# Fitting a nanobody to a helix and its loops on a fungal lipocalin-like protein

An exposed helix that mixes greasy and charged side chains poses an awkward chemical problem: a binder has to cover the hydrocarbon without stranding the polar groups beside it. Such a helix, with its neighboring loops and a short stretch of strand, formed the site on this target, a lipocalin-like domain-containing protein from Nectriaceae. All structures and binding effects described here were computed, and none was measured.

Target sequence: MAAPAEKTITDFSGKWLLNKNLSDSSEPILALQGIGYLTRKGIGLASITIDVNQYNAPPKPPNTSTDVFTHVDITQTASGLSSTQENRCLDFEEREHSDWLFGAVKGRSRFITLDEVEDDFLKEGWLVEGEGKFIQSIAESVDNGWVATQIWGFEEIKGERRYVRHIVVTKGDKRVTAKLIYDYQG

Starting nanobody (VHH): QVQLVESGGGLVQAGGSLRLSCAASGFILKNDISWWYRQAPGKEREWVAAIFSIFGGTWYADSVKGRFTISRDNAKNTVYLQMNSLKPEDTAVYYCNVEEAIDDDEYDDYWGQGTQVTVSA

The two are predicted to dock like this:
């Protein structure tokens, strides 16, 4: 279903389903990220959901500021496989975490405006709403040499407003991209 | 030599149940995706159910959701298809297929010879 008007980049808590018919295939991105054949095949069969909890609170260590930052806690579930948990603080501080899919990853996230975005694929296509804010998510593999850069926002897709992620993954001189488009579920 | 042997097919009345087995030999069901396919006379072979070895995840075609259950028994090196609430349109030869990962980017693809399921009205 289309994203409700009240769901914005500053409040998109809820459950979202990857729309595989509208999205690019994740296969090239996962392959570059070093994900093996069986796992990629399983992800291709799975329904991919994210459960988003967005709230404001003081930052997490190592950031010692007393200011309030936005937090986005995400549980991503691939049906028939397992889930991952990504608890992001939008203070752009690098934090390491590890999961079954990607291993050890250094992540950082922030609000960003499009004029701060250099990559054309990450910059283009968006609905510019409110204060013109988007979420940037950068993940760097500790062991496998890839970097994934994502911009999250809302886009008009076939006449409907949808939550979208633009993803660029680089490893050495290789670069692959994907646009992932989500349905709101509640 | 790698072999997949299906068994458990037969004639059953509509509404009945059958359990198909796919026994593997010559390799161990460990790093694979196992599938059941079916082919009715004059129709293309179609995917029915799949099971992922490592995580136990299962997937079903819409035509069989809620009626069929795929499972595996690693100790017996066997994949099963429990078919409940059978309909005449489920009549087909059922094939076991295993995609075994060799490494991150390569796989082997094995097929059984099939077992006939016939569902009478």
């Amino acid at each position: 279903m289309a994203a409700p008007a009240e769901k914005t980049i500053t409040d998109f808590s809820g459950k979202w389903l990857l729309n595989k018919n509208l999205s690019d295939s994740s296969e090239p991105i996962l392959a570059l990220q070093g994900i093996g054949y069986l796992t990629r095949k399983g992800i291709g069969l799975a329904s991919i959901t994210i459960d988003v909890n967005q709230y404001n609170a003081p930052p997490k260590p190592p950031n010692t500021s007393t200011d309030v930052f936005t937090h986005v806690d995400i549980t991503q579930t691939a049906s028939g496989l397992s889930s991952t948990q990504e608890n992001r603080c939008l203070d752009f501080e690098e934090r390491e975490h590890s999961d079954w899919l990607f291993g050890a990853v250094k992540g950082r996230s922030r609000f960003i405006t499009l004029d701060e975005v250099e990559d054309d694929f990450l910059k283009e296509g968006w609905l510019v709403e409110g204060e013109g804010k988007f979420i940037q998510s950068i993940a760097e593999s500790v062991d496998n040499g890839w970097v994934a850069t994502q911009i999250w926002g809302f886009e008009e897709i076939k006449g409907e407003r949808r939550y979208v992620r633009h993803i660029v993954v680089t490893k050495g001189d290789k670069r692959v991209t994907a646009k992932l488009i989500y349905d709101y579920q509640g | 030599q790698v072999q997949l042997v299906e068994s458990g097919g037969g004639l059953v009345q509509a509404g009945g149940s059958l359990r198909l087995s796919c026994a593997a030999s010559g390799f161990i069901l460990k790093n694979d995706i196992s599938w059941w396919y079916r082919q009715a006379p004059g129709k293309e072979r179609e995917w029915v159910a799949a099971i992922f070895s490592i995580f136990g995840g299962t997937w079903y075609a819409d035509s069989v959701k809620g009626r069929f259950t795929i499972s595996r028994d690693n100790a017996k090196n066997t994949v099963y298809l429990q078919m409940n609430s059978l309909k005449p349109e489920d009549t087909a030869v059922y094939y076991c297929n295993v995609e075994e990962a060799i490494d991150d980017d390569e796989y082997d693809d094995y097929w059984g010879q099939g077992t006939q399921v016939t569902v009478s009205a």

Residues are numbered sequentially along each chain, not by an antibody scheme. At the outset, the nanobody's CDR1 lay against target Leu38, Lys41 and Leu45, its CDR2 reached across to Leu81 and Trp100, and its CDR3 met Tyr37 and Arg40. Each mutation was made in the nanobody and compared with the running best, initially the starting design.

## p.Phe52Trp

The calculation disfavored p.Phe52Trp. In CDR2, Phe52 had rested against target Leu38, Thr39, Gly42 and Leu81, whereas the tryptophan design could not be placed reliably. The larger indole may have needed more room than this patch offered.

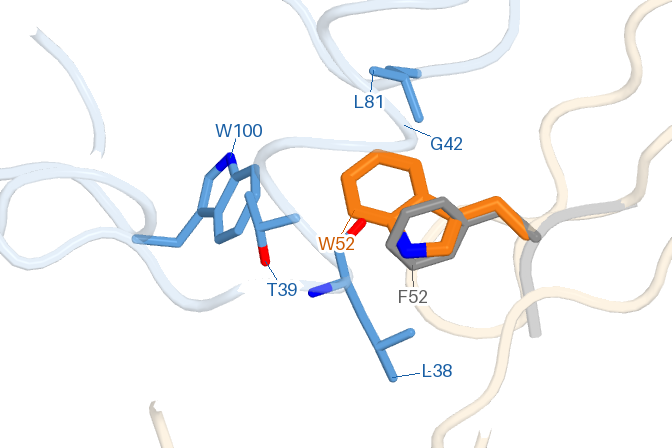
Close-up of p.Phe52Trp with target Leu38, Thr39, Gly42, Leu81 and Trp100, showing the old side chain in gray, the new one in orange and target residues in blue. Dashes in these pictures mark polar contacts in a single prediction; the description keeps to bonds found in a majority of the models.

## p.Asn31Asp

The p.Asn31Asp design scored below the running best. Asn31 in CDR1 had only grazed target Leu38, and the variant's binding geometry was uncertain. A negative charge near a leucine could be costly, but so faint a contact explained little.

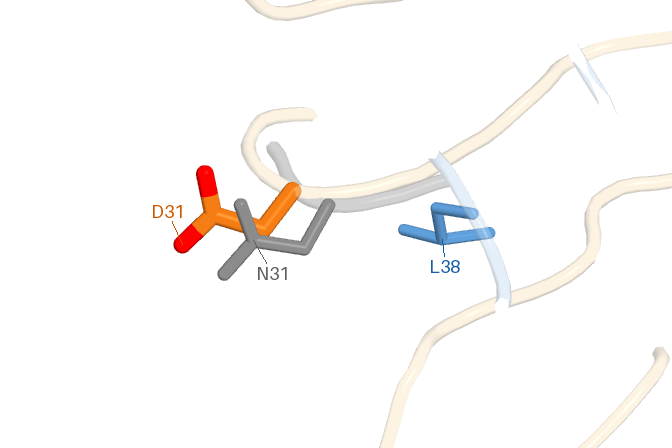
Close-up of p.Asn31Asp with target Leu38.

## p.Phe55Leu

With p.Phe55Leu, the design scored about level with the running best and was not kept. Leucine covered target Leu81 and Trp100 as this CDR2 phenylalanine had, although nanobody Phe52 lost touch with target Gly42. An aromatic ring was apparently dispensable if another nonpolar group took its place.

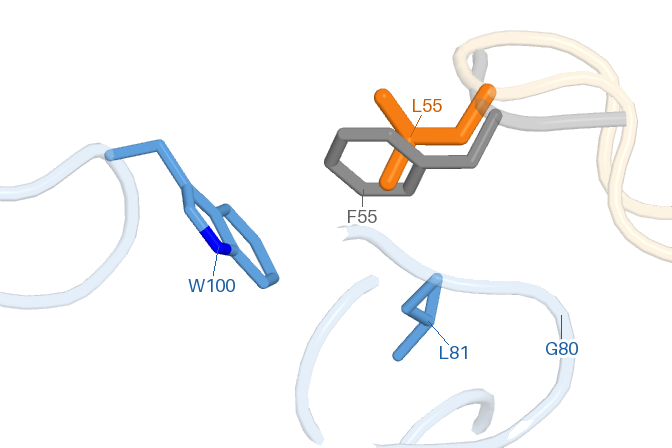
Close-up of p.Phe55Leu with target Gly80, Leu81 and Trp100.

## p.Phe55Arg

Carrying p.Phe55Arg, the nanobody was expected to be a weaker binder. The phenyl contact with target Leu81 and Trp100 gave way to an uncertain pose. Arginine can stack on tryptophan, but its charged tip probably suited this greasy spot poorly.

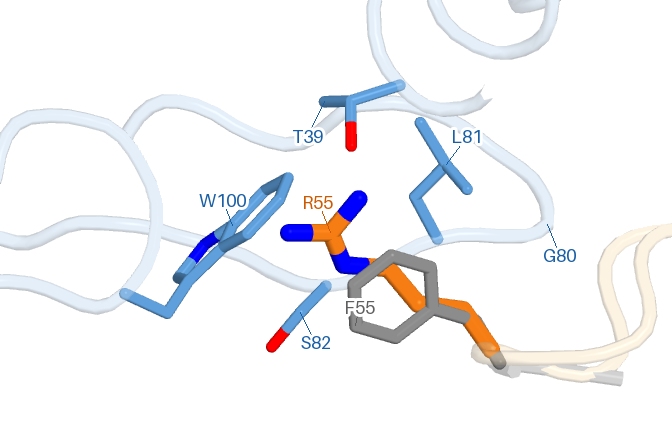
The p.Phe55Arg variant laid onto the earlier design's pose, with target Thr39, Gly80, Leu81, Ser82 and Trp100.

## p.Phe55Trp

The p.Phe55Trp mutation was disfavored, and no dependable complex emerged. Since both phenylalanine and leucine had fitted against target Leu81 and Trp100, the extra bulk of the indole was a plausible cause.

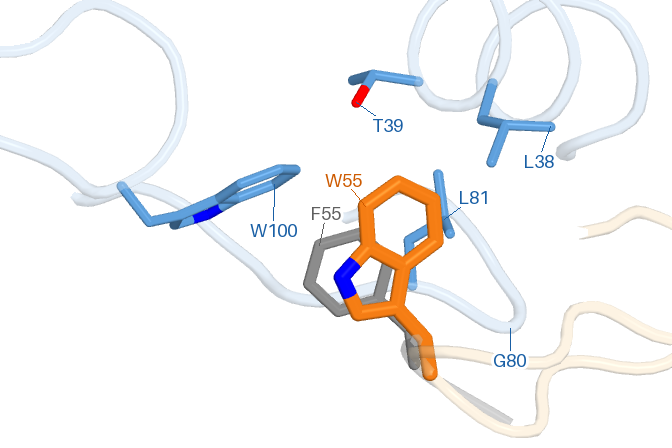
Close-up of p.Phe55Trp with target Leu38, Thr39, Gly80, Leu81 and Trp100.

## p.Asp103Phe

In CDR3, p.Asp103Phe scored below the running best. Asp103 had merely brushed target Tyr37, and the variant's placement was unreliable. Exposing a hydrophobic ring to water may have hurt, though the contacts did not settle the matter.

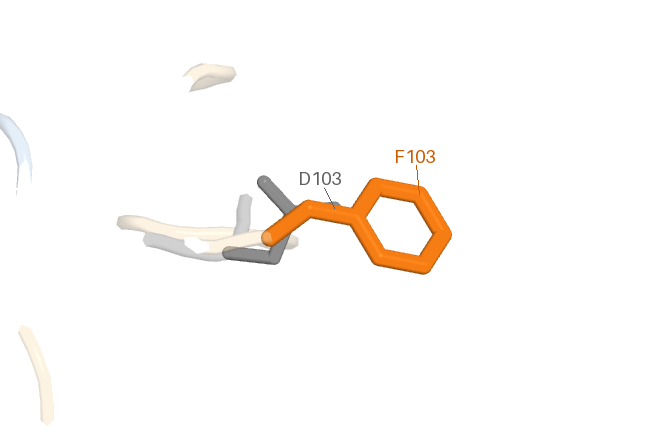
Close-up of p.Asp103Phe, with no target residue near enough to be drawn.

## p.Phe55His

A weaker binder was predicted for p.Phe55His. Histidine kept a flat ring where Phe55 had met target Leu81 and Trp100, yet the model could not position the nanobody with confidence. Taken together, the variants here suggested a need for a nonpolar side chain no larger than phenylalanine.

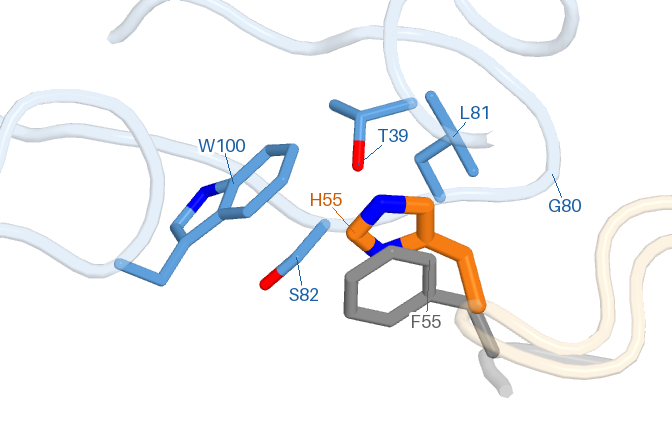
The p.Phe55His variant laid onto the earlier design's pose, with target Thr39, Gly80, Leu81, Ser82 and Trp100.

## p.Gly57Asn

The calculation disfavored p.Gly57Asn and left its pose unresolved. Gly57 in CDR2 had been in marginal contact with target Gly80. Glycine permits close approaches and unusual backbone angles, and adding a side chain might have compromised either.

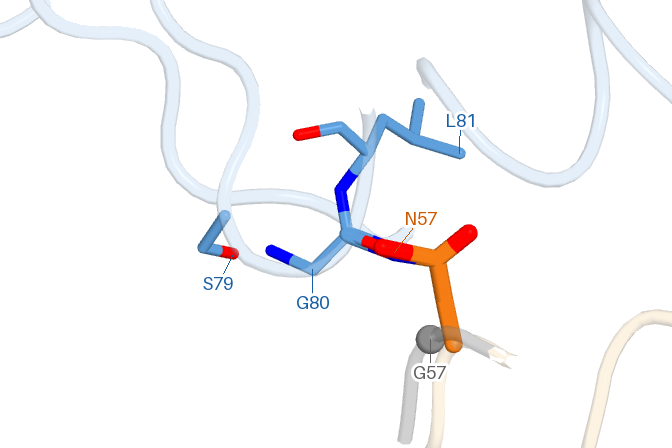
Close-up of p.Gly57Asn with target Ser79, Gly80 and Leu81.

## p.Glu99Trp

The design with p.Glu99Trp scored below the running best. Glu99 in CDR3 had hydrogen-bonded to target Tyr37, while the variant had no trustworthy pose. Tryptophan cannot accept a hydrogen bond as a carboxylate does, and its bulk may have added to the penalty.

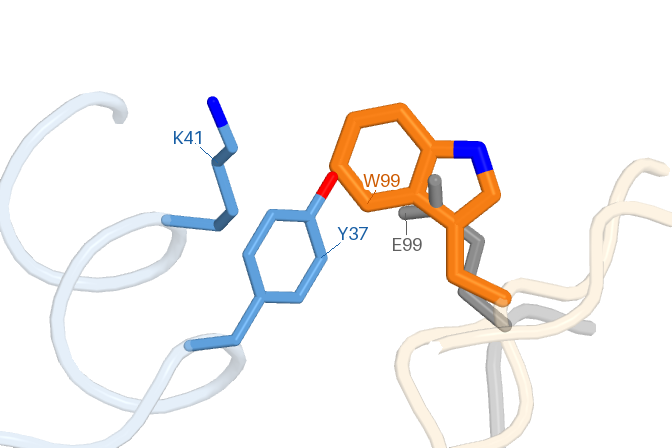
Close-up of p.Glu99Trp with target Tyr37 and Lys41.

## p.Asp32Asn

The calculation was essentially indifferent to p.Asp32Asn, so the running best stayed unchanged. Both aspartate and asparagine at this CDR1 position only skimmed target Leu38, suggesting that the charge contributed little.

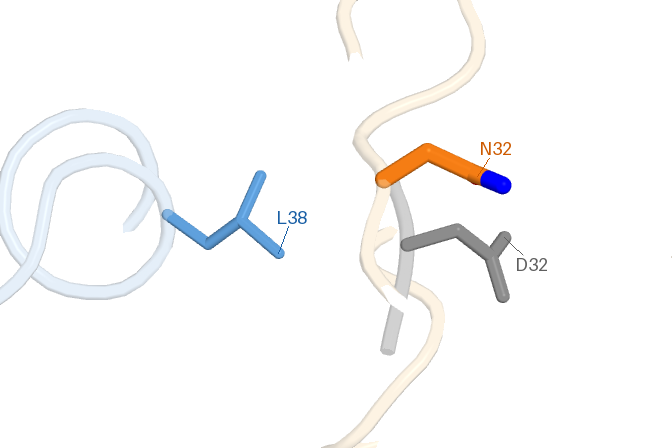
Close-up of p.Asp32Asn with target Leu38.

## p.Asp104Gln

The calculation favored p.Asp104Gln, which became the running best. Asp104 in CDR3 had lain against target Gly36 and shared a backbone-to-backbone hydrogen bond with Tyr37. Gln104 kept that bond, settled against target Gly34 and hydrogen-bonded to the backbone of Ala31, while its own backbone bonded to target Arg40.

Glutamine is longer than aspartate and can donate hydrogen bonds, which probably let it reach backbone that a short carboxylate could not use.

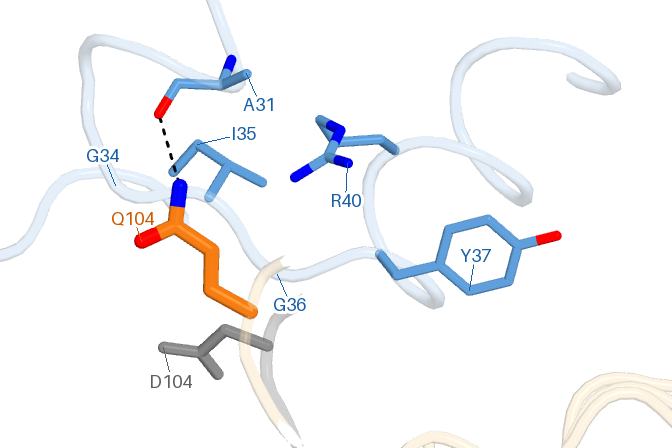
Close-up of p.Asp104Gln with target Ala31, Gly34, Ile35, Gly36, Tyr37 and Arg40.

## p.Tyr107Asn

Added to the Gln104 design, p.Tyr107Asn scored far below the running best. Tyr107 in CDR3 had leaned on target Tyr37, and with asparagine the binding mode became uncertain. A small amide likely could not replace the broad contact between aromatic side chains.

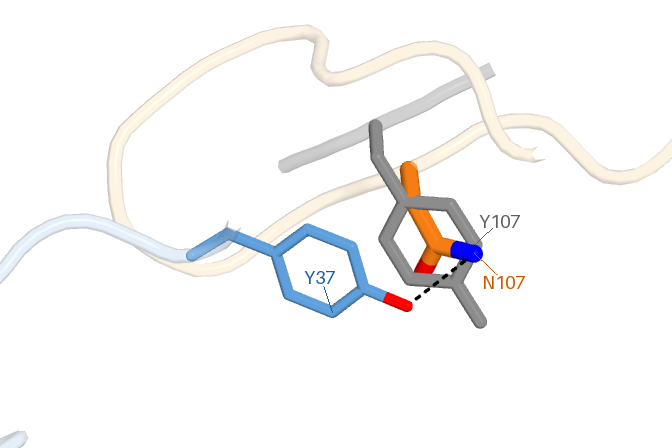
Close-up of p.Tyr107Asn with target Tyr37.

## p.Asp105Arg

The p.Asp105Arg design was expected to be a much weaker binder. Asp105 in CDR3 had formed a salt bridge with target Arg40, and the variant yielded no reliable complex. Reversing the charge presumably turned that attraction into repulsion.

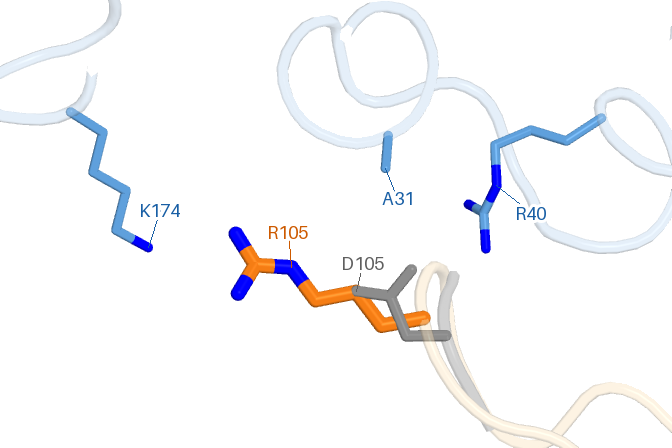
Close-up of p.Asp105Arg with target Ala31, Arg40 and Lys174.

## p.Ile54Met

With p.Ile54Met, the design scored above the running best and replaced it, carrying Gln104 forward. Ile54 in CDR2 had pressed against target Leu38, whereas Met54 made only glancing contact with Thr39. Methionine's flexible, unbranched chain may have eased the fit, but the contacts did not account for the gain.

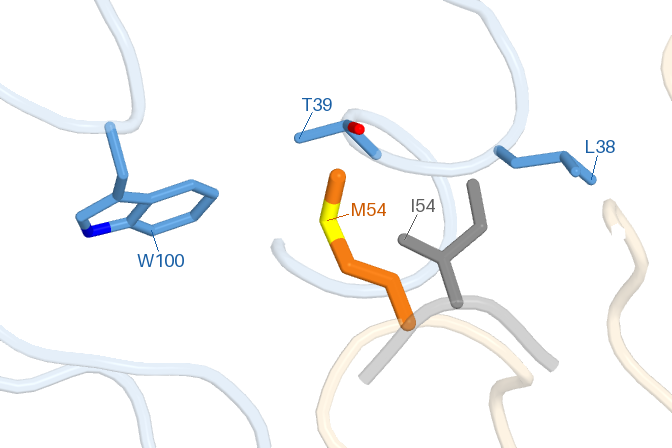
Close-up of p.Ile54Met with target Leu38, Thr39 and Trp100.

## p.Phe52Ile

The calculation strongly favored p.Phe52Ile, which joined Met54 and Gln104 in the running best. Phe52 had by then been contacting target Leu38 and Leu81, and isoleucine retained both. The gains appeared nearby: nanobody Met54 now nestled against target Thr39, and nanobody Trp59 against target Ser79.

A smaller hydrophobic side chain may have let CDR2 seat more closely, a reading consistent with the poorer result for tryptophan here.

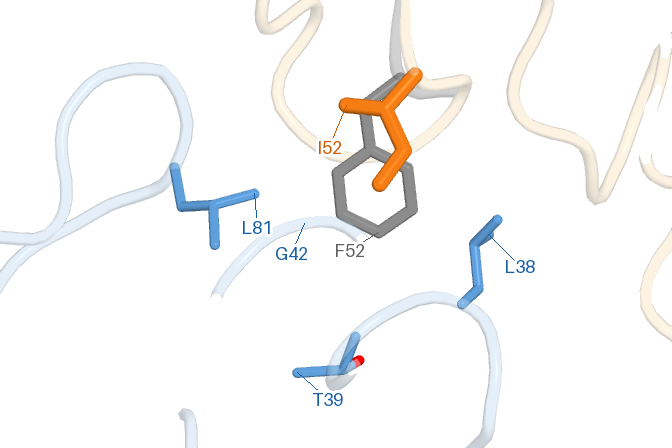
Close-up of p.Phe52Ile with target Leu38, Thr39, Gly42 and Leu81.

## The design with p.Phe52Ile/p.Ile54Met/p.Asp104Gln

The overall best design combined p.Phe52Ile/p.Ile54Met/p.Asp104Gln. It was expected to be a much stronger binder than the start, and its interface was modelled with confidence.

Final sequence: QVQLVESGGGLVQAGGSLRLSCAASGFILKNDISWWYRQAPGKEREWVAAIISMFGGTWYADSVKGRFTISRDNAKNTVYLQMNSLKPEDTAVYYCNVEEAIDQDEYDDYWGQGTQVTVSA

Unchanged nanobody residues also had new contacts. Gly57 shared a backbone hydrogen bond with target Gly80, and Glu99 formed a salt bridge with target Lys41. Neither could be credited to a single mutation.

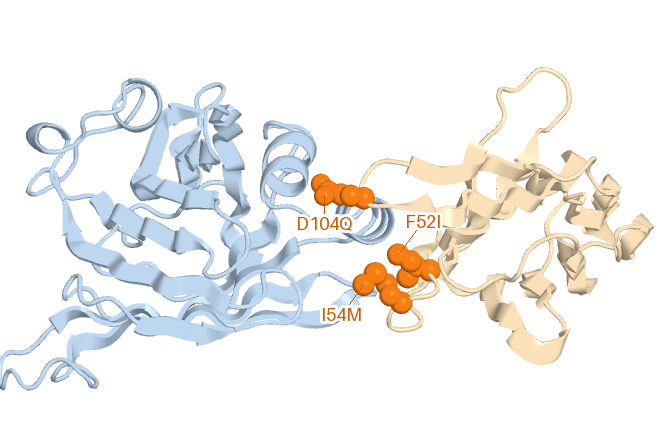
The whole final complex, with the target in pale blue, the nanobody in pale orange and the side chains that differ from the start as orange spheres.

## What this target wanted from a binder

Over target Leu38, Thr39, Leu81 and Trp100, the predictions favored moderately sized nonpolar side chains in CDR2: isoleucine at 52, methionine at 54, and phenylalanine or leucine at 55. Nanobody Ile33, Trp35, Trp59 and Ala101 supplied further packing along the helix, though they were never varied.

Around target Tyr37 and Arg40, the predictions favored specific partners in CDR3: glutamate at 99 to accept a hydrogen bond, glutamine at 104 to reach the target backbone, aspartate at 105 for the salt bridge, and an aromatic tyrosine at 107.

The changes to avoid, by these calculations, were tryptophan at nanobody positions 52, 55 or 99, arginine or histidine at 55, and above all a positive charge at 105 or a small polar residue at 107. Lightly touching positions were not necessarily free either, as Asn31, Gly57 and Asp103 each scored above the replacement tried.